Researcher: The target is signal peptidase I from Eubacteriales, possibly just one domain of it.

Target sequence: MTYEEYFKRHTELIYRNVGVSMLPMLKQGRDLFILKKKTDQRCKKYDVVLYYRKPGQYVLHRIVEVHEKEYVILGDNCEHKEYGIKEEDILAVMDSFVRKGKIISVSNWKYKLYAYLWYGIYPFRKQIFRWKRMAGRVRRVAKKAKK

Starting minibinder, 67 residues: SKERDEALKQIAKAALYRLKEEGLGDPTLEEAKQFLRDVMDAIGGFTPAAKERNLNIMKEAFEEVNQ

Computed backbone of the complex, before any changes:
Amino acid sequence: MTYEEYFKRHTELIYRNVGVSMLPMLKQGRDLFILKKKTDQRCKKYDVVLYYRKPGQYVLHRIVEVHEKEYVILGDNCEHKEYGIKEEDILAVMDSFVRKGKIISVSNWKYKLYAYLWYGIYPFRKQIFRWKRMAGRVRRVAKKAKK
Amino acid sequence: SKERDEALKQIAKAALYRLKEEGLGDPTLEEAKQFLRDVMDAIGGFTPAAKERNLNIMKEAFEEVNQ
């Protein structure tokens, strides 16, 4: 059953499969994501959406720009924006997520502040990823040297 | 560098301003600092000195927004 077929009968989905692409805020295995079926309303900047990516992929990422004829989308842990996402490609919008048994709404000020800050530092994101890769490399080298 | 710290401060100020302008929240300084601690812990790889530097940047941004 496709997500398109699922949302013909249902208005809500508990979604789990984000891999690492929505780190640091949203993490597979730690968090469950409550998605609501897309309505006629335009999505808003910072909405996290489940969308169809040609060919044959479904992705949960964040809207970072809203334009008259398209959305621009970016995973929180991704370096490159995705352009040309149309209204009909959007299947659902994240309403909340569950962490440690607590439901955290996207209307929560902490979530909003995270979204503003994390995208605000987008120009530095390449350096942040380089730094994280170097930190991981140092840990592996230090572990090997303990032999 | 001082240039990197200033850029981060302006980013923090813009985020705090946006939160206020849209009526989405009004955190205290301590709430904003605790939020930043939680984010840095989630990202990982920050030394204690780096965390304290970033918390001070948030403090300065918060004070400037609330003047």

Where is the site?

Modeller: Mostly on a helical stretch of the target, from W109 to K132, rich in aromatic residues and lysines. Two binder helices and their connecting loop lie against it. All structures and effects on binding here are computed predictions, with no measurements behind them. Each mutant is made from, and compared with, the best design so far, the parent.

Researcher: Binder L19, in the first helix, rests against target W109 and Y116. Could L19M give a tighter hold?

Modeller: No, a far looser predicted hold. The mutant has no reliable pose, so contacts cannot explain it. Perhaps branched leucine fits between those rings better than flexible methionine.

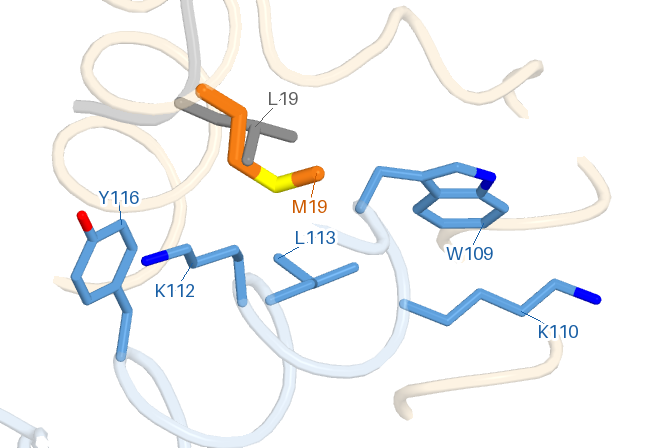
L19M near target W109 and Y116, with the old side chain gray, the new one orange and target residues blue. Here and below, any dashes link polar atoms that lie close in one sampled model; the text counts only contacts that most of the models share.

Researcher: Binder F35, in the second helix, touches target K110, L113, Y114 and L117. Does F35E outperform the parent?

Modeller: Yes, by a wide predicted margin, and it becomes the parent. E35 keeps K110 and L113, while binder D38 and V39 gain target Y114, and binder R4 reaches target F124. Glutamate may suit the nearby lysine and let the helix settle differently, though no salt bridge appears.

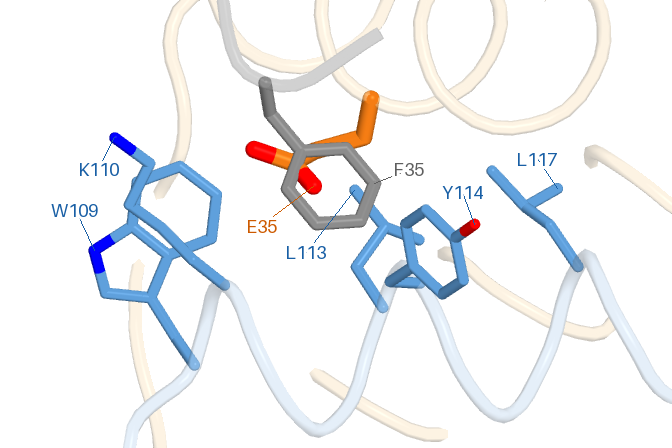
F35E beside target K110, L113, Y114 and L117.

Researcher: In the first helix, R4 touches target F124, while E35 meets target K110 and L113. Is R4M with E35D harmful or helpful?

Modeller: Harmful, the prediction suggests. M4 keeps F124, but D35 retains only L113. Aspartate's shorter reach may matter, although either change could be responsible.

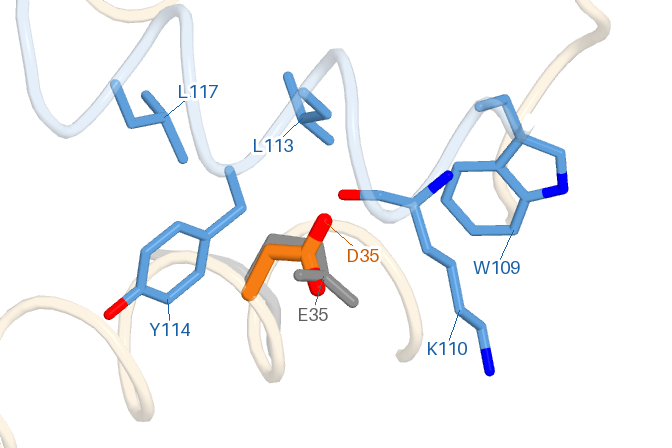
E35D beside target K110 and L113.

Researcher: Binder E22, in the first helix, hydrogen-bonds to target Y116. Would E22V be expected to raise or lower binding?

Modeller: Lower it sharply, most likely. No dependable pose emerges. Valine's side chain cannot make that hydrogen bond, which plausibly contributes.

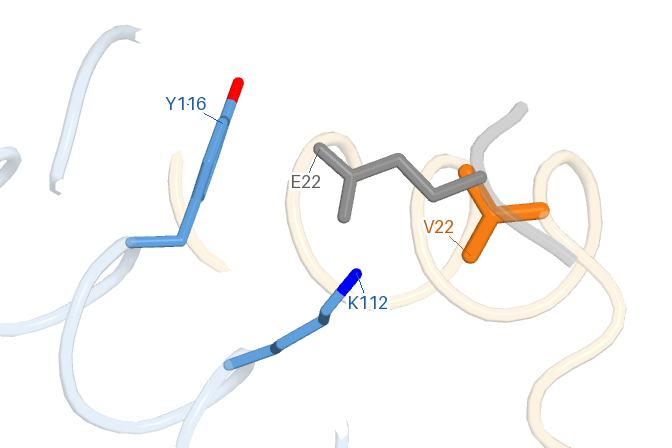
E22V near target K112 and Y116.

Researcher: P27, in the binder's loop, lies against target W109. Could P27F tighten the hold?

Modeller: Yes, the modelled hold is tighter, so F27 is carried forward. It still meets W109, probably offering a broader surface. Binder L24 also gains W109, and target K112 gains packing from L19 and a salt bridge from E22. Binder R18 is no longer near the like charge of target K45, while binder R4 and L16 lose target F124 and L113, respectively.

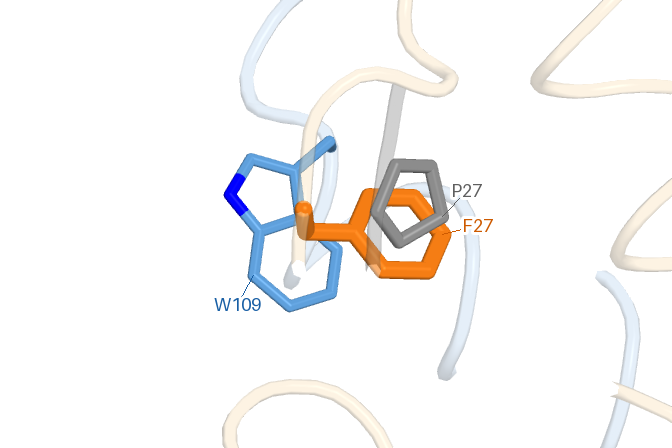
P27F beside target W109.

Researcher: L8, in the first helix, touches target F124, and E35 now meets target W109, K110 and L113. Does L8R with E35D outperform the parent?

Modeller: No, it is predicted to underperform badly. R8 has no lasting contact, and D35 keeps W109 and K110 but loses L113. Lost hydrophobic packing at either position could explain it.

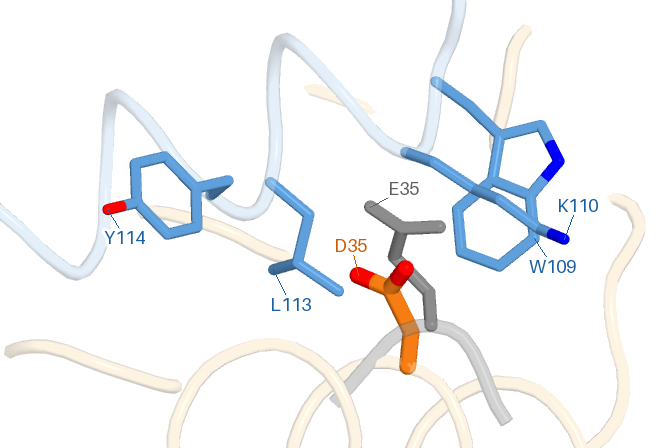
E35D among target W109, K110, L113 and Y114.

Researcher: A15, in the first helix, touches target L117. I43, in the second, meets target P24 and W118, with a backbone hydrogen bond to K132. Is A15M with I43V harmful or helpful?

Modeller: Very harmful, by prediction, and the binder cannot be placed with confidence. Methionine might crowd a tight spot, or valine leave a gap; their effects cannot be separated.

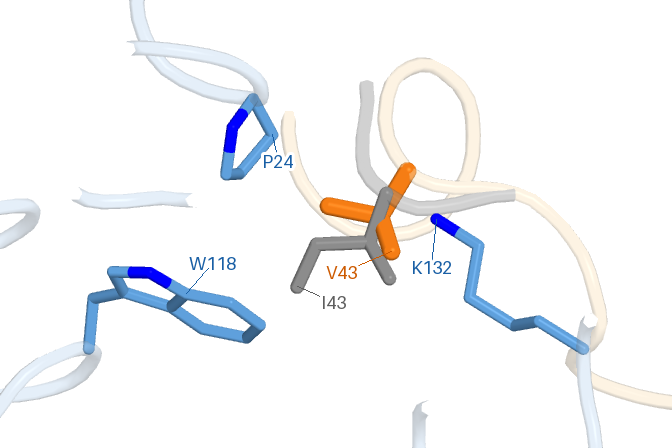
I43V near target P24, W118 and K132, with the mutant laid onto the parent's pose.

Researcher: In the binder's loops, L24 contacts target W109 and K112, and F46 grazes target W131. Would L24F with F46Y raise or lower binding?

Modeller: Lower it, the model suggests. F24 keeps both partners, while Y46 has no stable contact. Packing shifts elsewhere: binder L36, D38 and A42 gain contacts, but A15, E35 and I43 lose target L117, W109 and P24, respectively. Either change might cause that reseating.

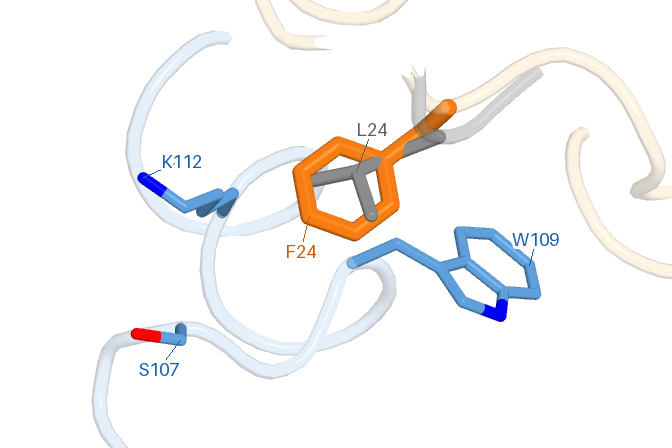
L24F near target S107, W109 and K112.

Researcher: Binder A15 sits against target L117, and V39, in the second helix, against target Y114. Could A15I with V39W give a tighter hold?

Modeller: No, a much looser one is predicted, without a trustworthy pose. Both changes add bulk, so either may keep the helices from fitting closely against the target.

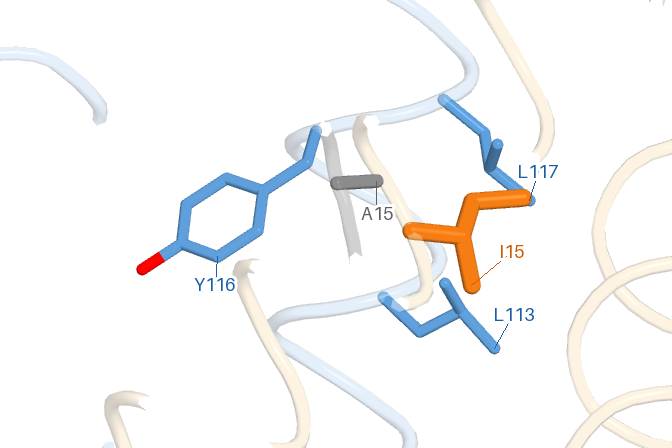
A15I near target L113, Y116 and L117, with the mutant laid onto the parent's pose.

Researcher: R18, in the first helix, leans on target Y116. Does R18W outperform the parent?

Modeller: No, its computed binding falls far short, and its placement is uncertain. A rigid tryptophan may not fit where arginine's flexible chain lies against the tyrosine.

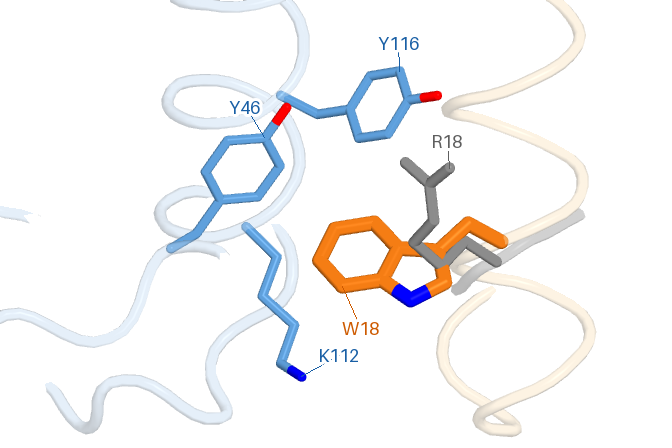
R18W near target Y46, K112 and Y116.

Researcher: Early in the first helix, E3 has no consistent target contact and A7 only brushes target F124. Is E3A with A7K harmful or helpful?

Modeller: Helpful, according to the prediction, and both changes join the parent. A3 still lacks a steady partner, while K7 packs against F124. Lysine's long hydrocarbon stem may cover the ring, but removing E3's charge could also contribute.

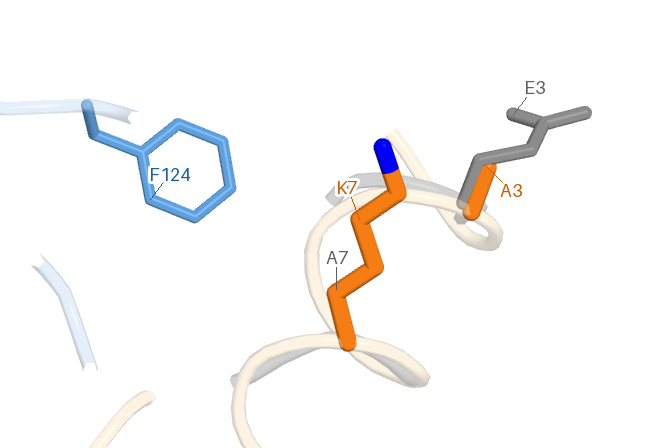
A7K and E3A with target F124.

Researcher: Binder F27 rests on target W109. Would F27L be expected to raise or lower binding?

Modeller: Lower it, most likely. L27 still touches W109, but binder L19 and E35 lose it, despite some new contacts along the second helix. Phenylalanine's ring may help organize the packing around that tryptophan.

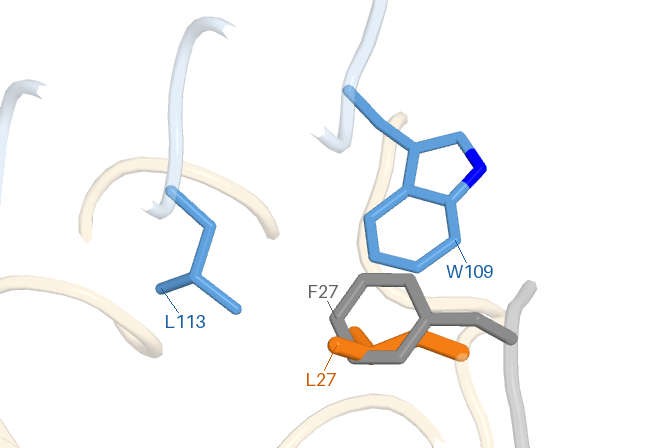
F27L near target W109 and L113.

Researcher: Binder E35 contacts target W109, K110 and L113. Could reverting it, E35F, tighten the hold?

Modeller: No, the predicted hold loosens. F35 touches target M25, K110, L113 and Y114, but binder L19 loses target W109 and V39 loses Y114. The ring seems to make its contacts at its neighbours' expense.

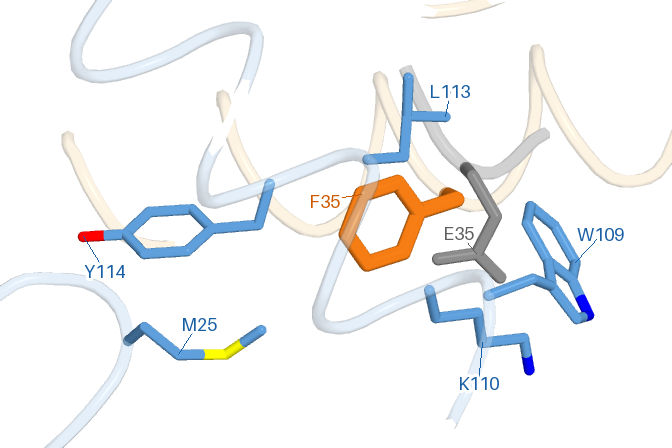
E35F among target M25, W109, K110, L113 and Y114.

Researcher: I11, in the first helix, lies over target G120 and I121. Does I11M outperform the parent?

Modeller: No, it underperforms greatly in the model. M11 keeps both contacts and adds target F124, while binder L19 loses target W109. Those contacts hardly explain so large a drop; isoleucine's shape may better suit the surface over the glycine.

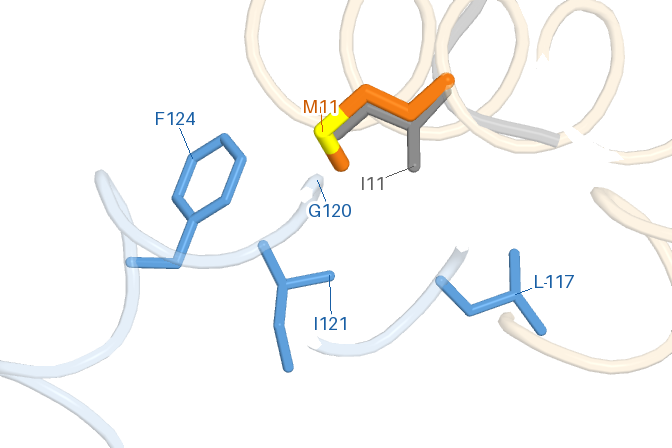
I11M near target G120, I121 and F124.

Researcher: Binder L24 and F27 both touch target W109, and L24 also meets target K112. Is L24R with F27Y harmful or helpful?

Modeller: Strongly harmful to predicted binding. The binder adopts a different pose, and neither new residue holds a contact. Added polarity may disrupt the loop's packing around W109.

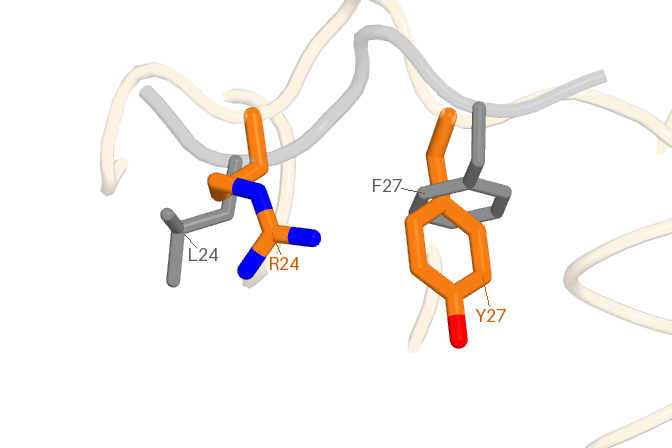
L24R and F27Y, with the parent laid onto the mutant's pose and no target residue near enough to draw.

Researcher: Would L24R alone, replacing that leucine against target W109 and K112, raise or lower binding?

Modeller: The prediction is far lower, even without F27Y. R24 keeps W109 but loses K112, possibly through charge repulsion. Binder L19 and E35 also lose W109, and I43 loses target P24; gains elsewhere apparently do not compensate.

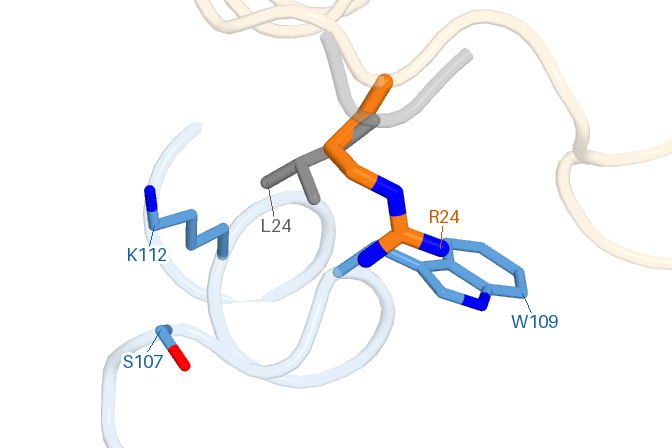
L24R near target S107, W109 and K112.

Researcher: Which design is best overall?

Modeller: The one carrying E3A, A7K, P27F and F35E. It is predicted to bind far better than the start, and its interface is modelled with confidence.

Final sequence: SKARDEKLKQIAKAALYRLKEEGLGDFTLEEAKQELRDVMDAIGGFTPAAKERNLNIMKEAFEEVNQ

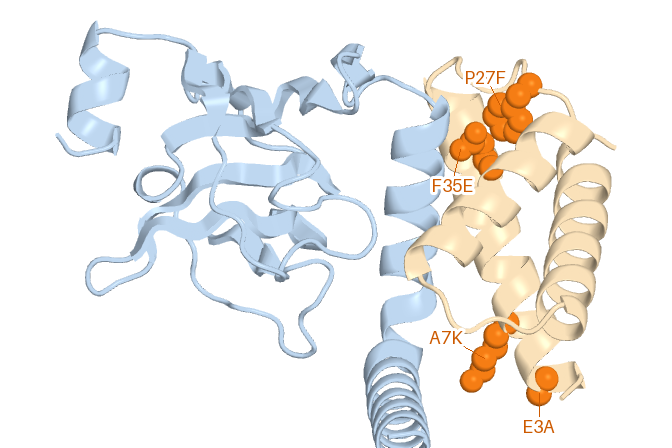
The final complex, with the target pale blue, the binder pale orange and side chains that differ from the start as orange spheres.

Researcher: What does this target want from a binder?

Modeller: The predictions favor a hydrophobic cluster around target W109, with leucines at binder positions 19 and 24 and phenylalanine at 27. They favor glutamate at 22, bonding to target K112 and Y116, arginine at 18 against Y116, and glutamate at 35 beside target K110.

Along the helices, they favor isoleucine at 11 over target G120 and I121. Compact A15 and V39, I43 against target P24 and W118, and K7 on target F124 also belong to the preferred interface, though changes there come only in pairs.

They disfavor methionine at 11 or 19, tryptophan at 18, valine at 22, arginine at 24 and phenylalanine at 35. Extra contacts do not ensure better predicted binding, especially when the packing around W109 suffers.